# Designing a minibinder against RusA

The binder covers one face of a helix on the crossover junction endodeoxyribonuclease RusA from Idiomarina, along with the edge of a neighboring strand. This surface has a tryptophan at its center, charged side chains at one end and glutamines at the other. Every structure and outcome described here is predicted by computation rather than measured.

Target sequence: MITIELPFPPSTNTYYRNVRVGNRQMTKISQRGRKFRDECYWLLKQQRVCHKLSHSLRVTITLHPPTNQRRDLDNFNKALLDVMTHAGVYEDDSQIDHLTVIRSAVAKPGRVQVIIEPMGET

Starting binder, 65 residues: GDDWEDEFLRYLRRYDPDVDEAAVRREFREAFSNTRAFRRFVRKWRKMVRKKYAERQRRKKKKKQ

Here is the predicted structure of the unmutated complex.
Amino acid sequence: MITIELPFPPSTNTYYRNVRVGNRQMTKISQRGRKFRDECYWLLKQQRVCHKLSHSLRVTITLHPPTNQRRDLDNFNKALLDVMTHAGVYEDDSQIDHLTVIRSAVAKPGRVQVIIEPMGET
Amino acid sequence: GDDWEDEFLRYLRRYDPDVDEAAVRREFREAFSNTRAFRRFVRKWRKMVRKKYAERQRRKKKKKQ
């Protein structure tokens, strides 16, 4: 079982942006997303959780937003999963076979807790 | 541990070759055990070196004219 603390993420629509390259639309990480990803990279190394896990995973995300402003619960998953993949917590977010997301108490500053466990141990 | 302190310095030096290495290493070690402090440390140095980089690129463009 791995327990991780990260800053509160940008929403998926803030973390990524759509760009037009020739006749195709492509999704790219935004400047604000890259800032968040860079910060998370070093925080994940500091927490010593970058083990390149390769098996099936159960992931639990507990959100502590910075305000009580109403937010869609699933707006933050892609940013969080991408930064953990990028830092090498696990190899690919396709390994996640069970994802739980929980809205919890406001925190100042905003943060999230992530718990990662092997799948199928229950 | 020790390897990613050096990795962080190499990351910063890509943007500012004149970064104060002693200050970075001292602050790294002071912030290491506290996640909130370490986040502030990372944000501070990343912002500082990228600002220096942008200034250096602006000077290079003026010199070409």

Binder helices 1 and 3 surround target W42, while helix 2 reaches target Q46. Each mutant is compared with the template, the best design up to that point. Residues belong to the binder unless labeled as the target's.

## 1. R39M

R39M ranks far higher than the starting design and becomes the template. The arginine in helix 3 lies against target P7 and L43, both nonpolar. Methionine keeps these contacts and adds target E39, while T35 gains a hydrogen bond to target Q46. A flexible, uncharged side chain probably suits this patch better than a charge that needs water around it.

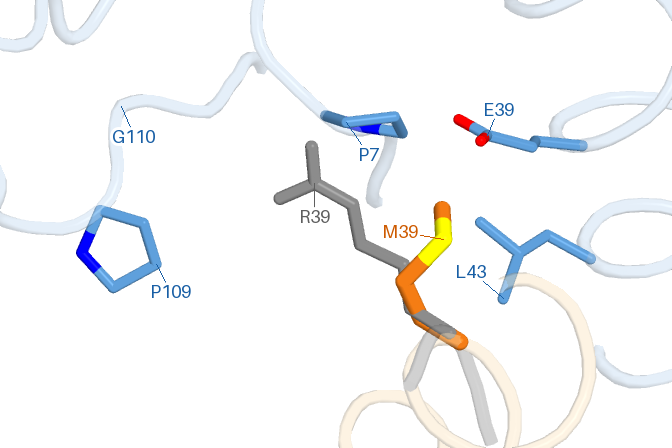
R39M near target P7, E39 and L43, with the old side chain gray, the new one orange and target residues blue. In every panel, a dashed line is a polar contact in that particular model; the text counts only contacts that most of the models share.

## 2. W4L+R43S

W4L+R43S ranks much higher, and both mutations enter the template. In helix 1, tryptophan rests on target K45 and Q46, whereas leucine meets target W42 and K45. In helix 3, serine replaces a salt bridge to target E39 with a hydrogen bond and removes a positive charge near target K35. Better nonpolar fit or less repulsion could account for the gain, but the two are not separated.

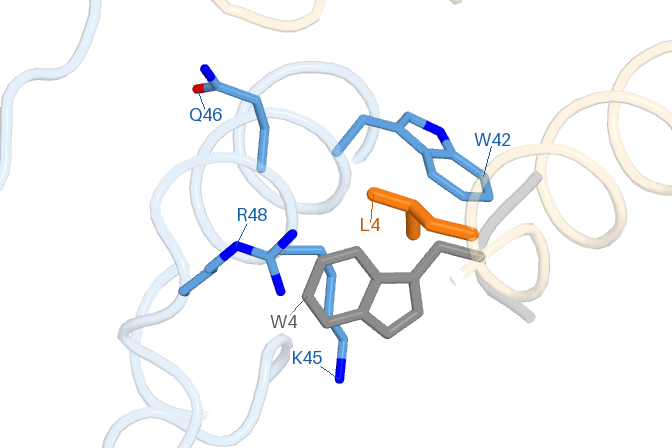
W4L beside target W42, K45, Q46 and R48.

## 3. Y11F

Y11F leaves the ranking about the same, so tyrosine stays. Phenylalanine cannot make tyrosine's hydrogen bond to target D38, but it touches that residue and still lies against target W42. The ring seems to matter more than the hydroxyl at this helix 1 position.

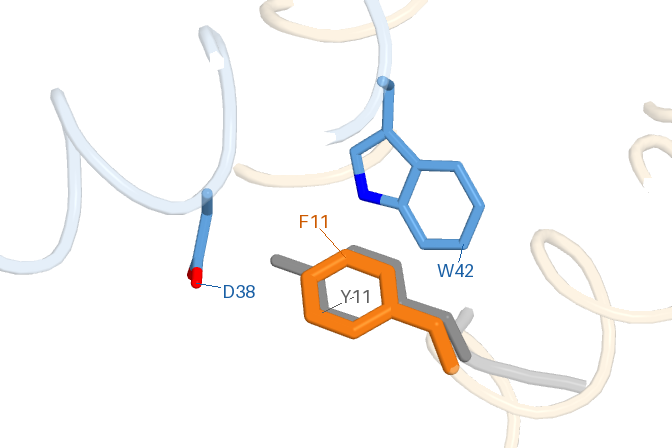
Y11F with target D38 and W42.

## 4. D18N+K64S

D18N+K64S ranks roughly level with the template and is not kept. Position 18 is in a loop and position 64 near the end of helix 3. Neither holds a lasting target contact before or after losing its charge.

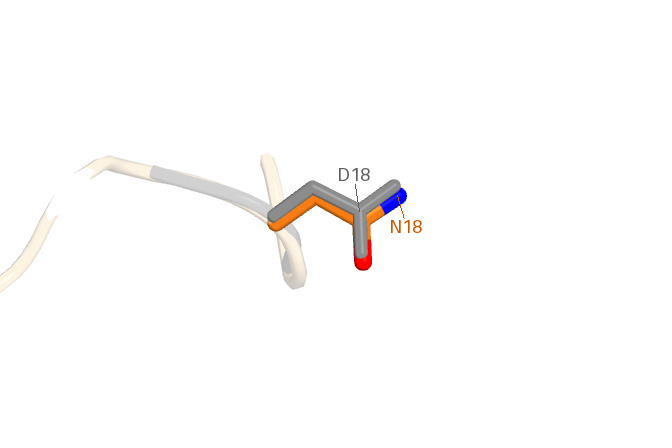
D18N, with no target residue near enough to show.

## 5. A54R

With A54R the rank is essentially unchanged, and the template stays as it is. Neither alanine nor arginine consistently reaches the target from this part of helix 3, so the added charge has no partner there.

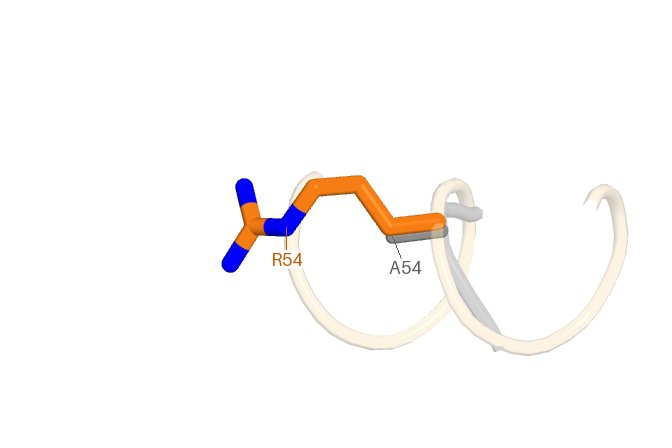
A54R, with no target residue within drawing range.

## 6. F8Q+R46V

F8Q+R46V ranks far lower and is dropped. Glutamine still touches target W42, but offers a polar amide in place of an aromatic ring. Valine remains against target K35 and D38 and adds target E39, yet cannot form arginine's salt bridge to target D38. S43 also loses its hydrogen bond to target E39. Either mutation could be responsible.

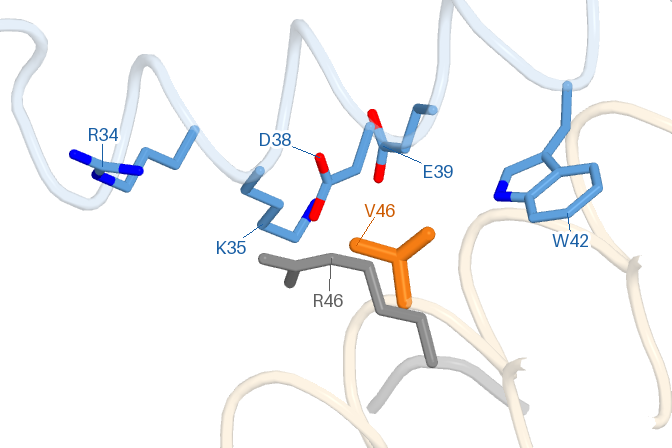
R46V among target K35, D38, E39 and W42.

## 7. E7I+Y11W+F32S

The mutant E7I+Y11W+F32S ranks lower than the template. Positions 7 and 11 stay on target W42 but give up their hydrogen bonds to target Y41 and D38, respectively. Serine only grazes target Q46, which F32 holds through packing and a backbone hydrogen bond. T35 also lets go of target Q46, and R36 loses a salt bridge to target E5, so the cost may be spread across the interface.

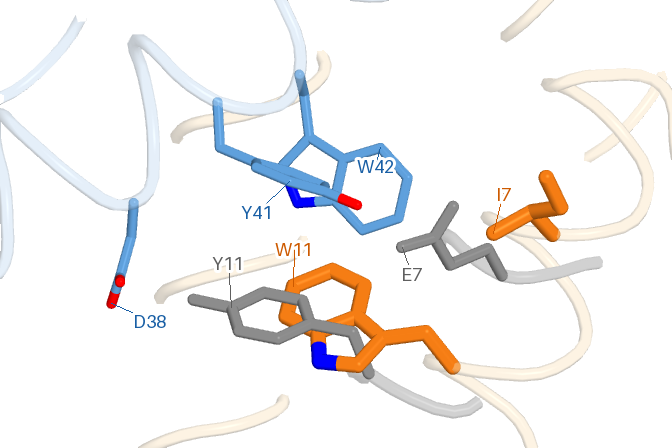
E7I and Y11W facing target D38, Y41 and W42.

## 8. L4P+F32L+F38Y

L4P+F32L+F38Y ranks much lower. The original residues together cover target W42, K45 and Q46, but the mutant cannot be placed reliably, leaving no new contacts to compare. Proline may disturb helix 1, or the added hydroxyl at position 38 may fit poorly.

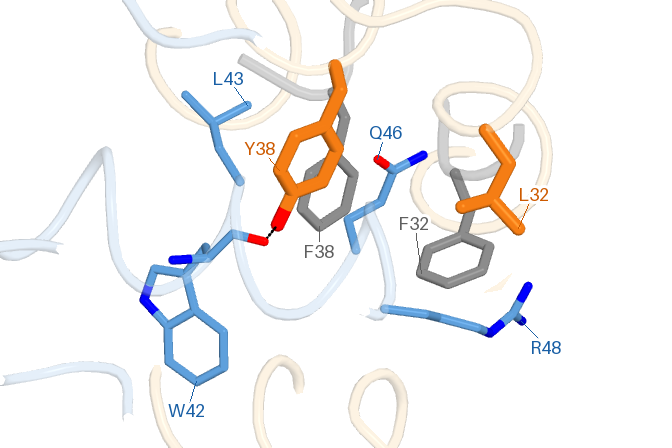
F38Y and F32L near target W42, L43 and Q46.

## 9. R36I+V42I

The helix 3 pair R36I+V42I ranks lower. R36 forms a salt bridge with target E5 while lying against the like-charged target R111. Isoleucine there has no lasting contact, and the bond from T35 to target Q46 disappears too. I42 touches target E39 and W42 just as valine does. The lost polar contacts are a plausible cause, though extra bulk at position 42 cannot be excluded.

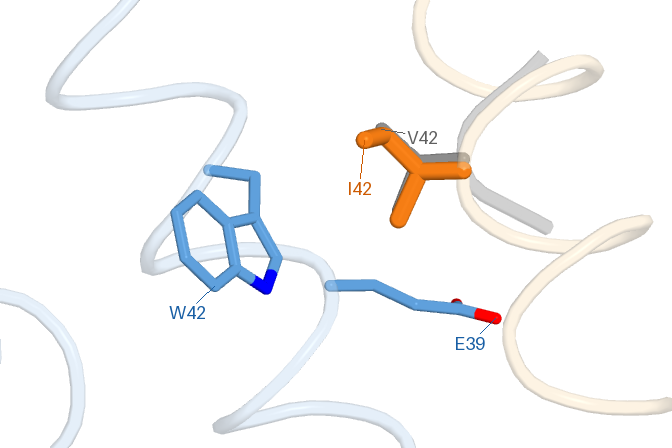
V42I against target E39 and W42.

## 10. E7D+M39D+R46M

E7D+M39D+R46M ranks lower, and the binder shifts on the target. D7 retains the hydrogen bond to target Y41. D39 leaves the nonpolar patch at target P7 and L43 to pair with target R48, while M46 trades the salt bridge to target D38 for contact with target E39 and L43. R14 and Y15 now engage target D38, but these new bonds apparently do not offset the losses, which include the hold of F32 on target Q46.

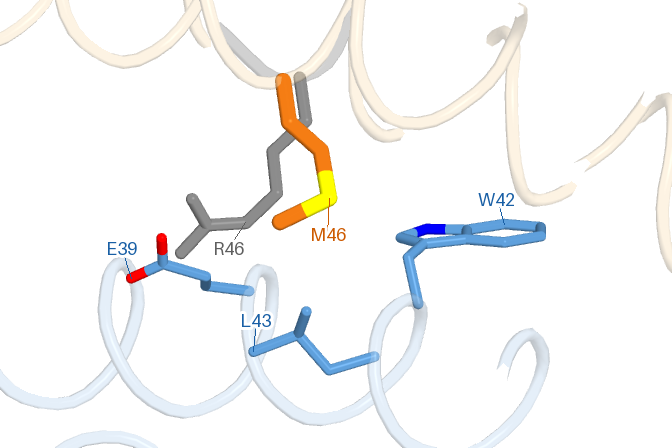
R46M near target E39, W42 and L43, with the old binder overlaid on the new pose.

## 11. F8L+M39L+R46N

Combining F8L+M39L+R46N gives a far lower rank. Both leucines keep their predecessors' partners: target W42 for position 8, and target P7 and L43 for position 39. Asparagine bonds to the backbone of target K35 instead of pairing with target D38, and T35 and R36 lose their polar links. The missing charge at position 46 is a likely contributor, although the leucines may also fit less well.

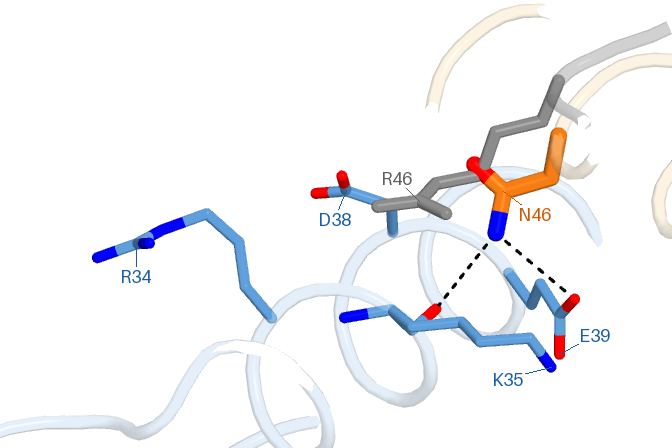
R46N beside target R34, K35, D38 and E39.

## 12. Y11W+T35V

Y11W+T35V ranks far lower. Tryptophan stays on target W42 without bonding to target D38. Valine, similar in size to threonine but lacking its hydroxyl, exchanges the hydrogen bond to target Q46 for contact with target E5 and Q47. Since Y11F gives up the position 11 hydrogen bond at no clear cost, tryptophan's bulk or the loss of threonine's hydroxyl is the likelier cause.

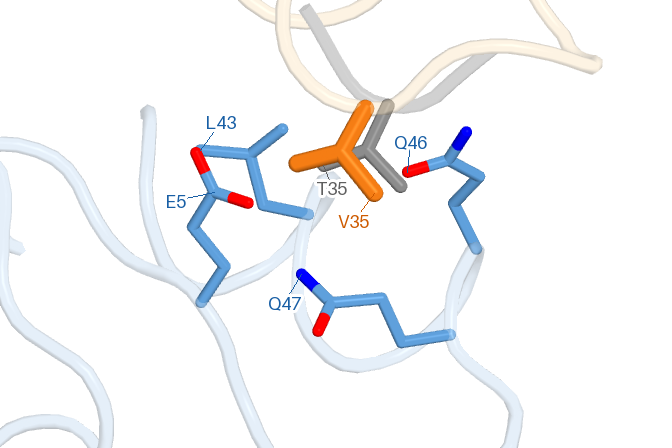
T35V with target E5, L43, Q46 and Q47.

## 13. L4Q+E7I

In helix 1, L4Q+E7I ranks much lower. No dependable arrangement of the complex emerges, so any explanation rests on the template's contacts. Glutamine puts a polar group where leucine meets target W42 and K45, and isoleucine cannot reproduce glutamate's hydrogen bond to target Y41.

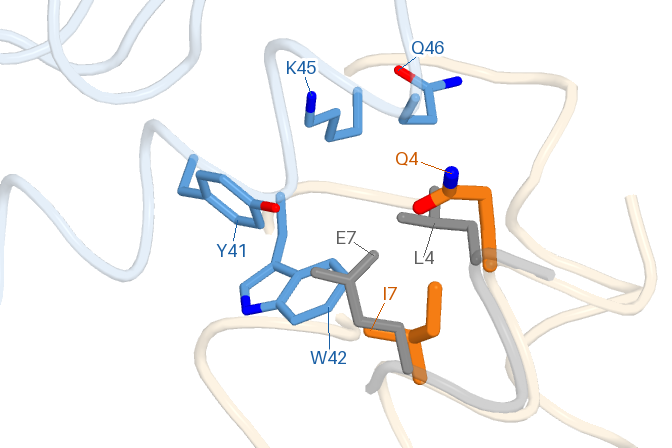
L4Q and E7I near target Y41, W42 and K45.

## 14. E7M+S33Y+R46Q

E7M+S33Y+R46Q ranks lower. Methionine keeps target W42 but loses target Y41, and glutamine touches target D38 and E39 without a salt bridge. Loop position 33 goes from brushing target Q46 to no lasting contact. Y11 and S43 also lose their hydrogen bonds, and new contacts from M39 to target E5 and L6 seem not to make up for the thinner polar network.

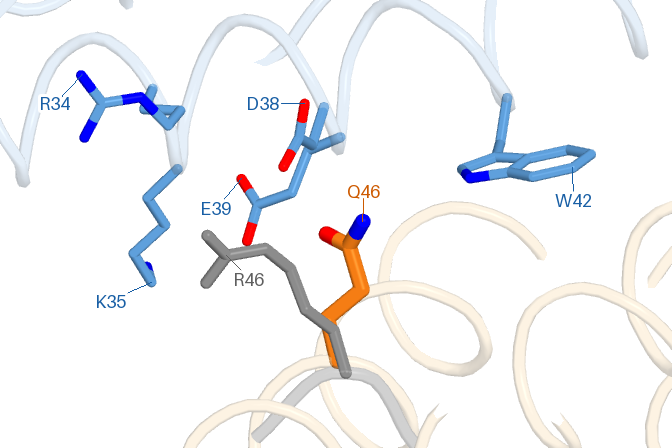
R46Q among target K35, D38, E39 and W42.

## 15. E7H+F8T+R46Q

The rank is far lower for E7H+F8T+R46Q. Histidine loses target Y41 and hardly reaches target W42. Threonine touches and hydrogen-bonds to target W42 but offers less surface than phenylalanine, and Q46 moves off target D38 toward target E39 and W42. The previous mutant shares R46Q, so the larger drop may reflect the differences at positions 7 and 8.

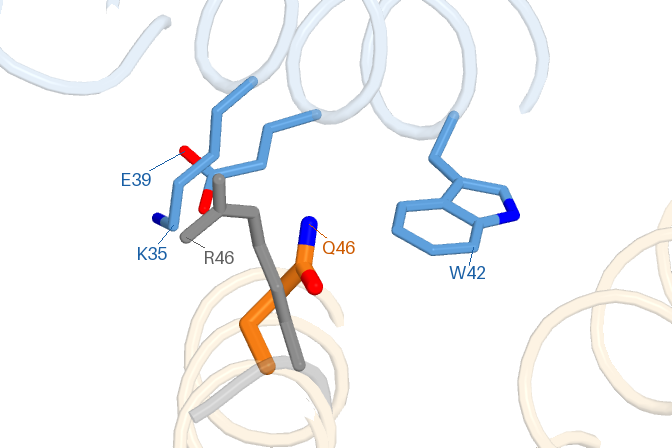
R46Q near target K35, E39 and W42, with the old binder superimposed on the new pose.

## 16. F8K+T35I

F8K+T35I ranks much lower, and its position on the target is too uncertain to read contacts from. Lysine brings a charge to the site where F8 meets target W42, while isoleucine lacks the hydroxyl available to T35 for bonding to target Q46. Either could unsettle the interface.

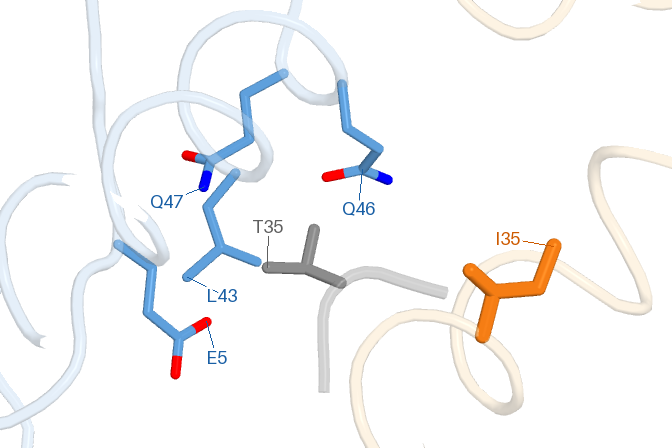
T35I near target E5, Q46 and Q47, with the mutant overlaid on the template's pose.

## 17. F32I+M39H+A54R

F32I+M39H+A54R ranks higher, and all three mutations are carried forward. Isoleucine preserves both the packing and the backbone hydrogen bond to target Q46. Histidine still covers target P7 and L43, and it also touches and hydrogen-bonds to target E39. R54 makes no lasting contact and is neutral on its own. The histidine bond is a plausible source of the gain, but its effect is not separated from that of F32I.

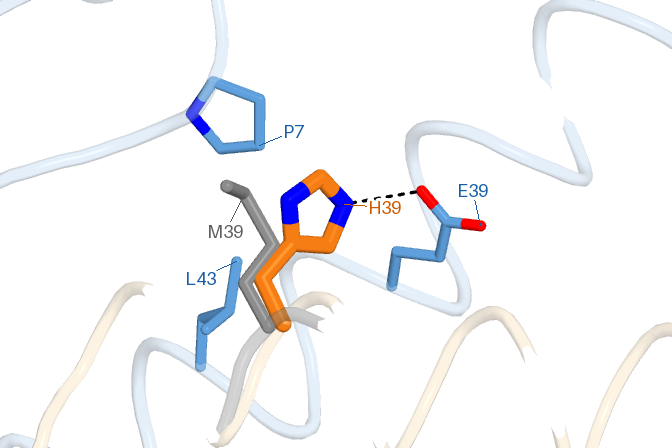
M39H with target P7, E39 and L43.

## The final design and what the target favors

The best design is mutant 17, which carries W4L+F32I+R39H+R43S+A54R relative to the start. It ranks far higher than the starting binder, and its interface is predicted with confidence.

Final sequence: GDDLEDEFLRYLRRYDPDVDEAAVRREFREAISNTRAFHRFVSKWRKMVRKKYRERQRRKKKKKQ

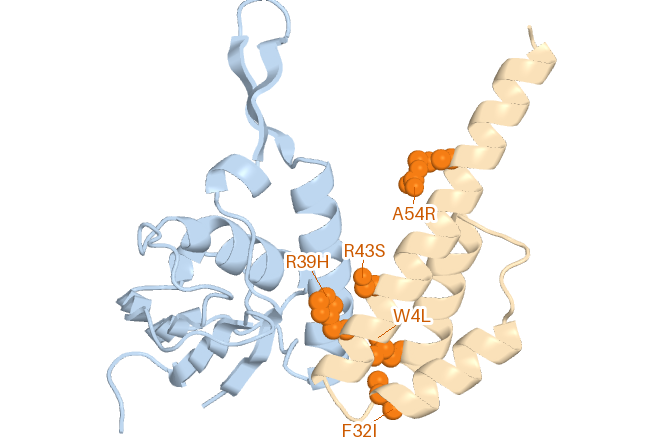
The final complex, with the target pale blue, the binder pale orange and side chains that differ from the start as orange spheres.

The predictions favor a largely nonpolar enclosure for target W42, built from L4, F8, Y11, F38 and V42, with E7 at its edge bonding to target Y41. Position 11 accepts tyrosine or phenylalanine. Over target P7 and L43, position 39 does better with methionine than arginine, and the best design has a histidine that also bonds to target E39.

Around this core, the favored polar links join R46 to target D38, S43 to target E39, R36 to target E5, and both T35 and the backbone of a hydrophobic residue 32 to target Q46. The changes tried at positions 18, 54 and 64 make little difference.

The predictions argue against polar or charged side chains at positions 4 and 8, a full charge at position 39, and replacing E7, T35 or R46. Every mutant that alters E7, F8, T35 or R46 ranks lower, though each carries other mutations, so the individual costs remain inferences.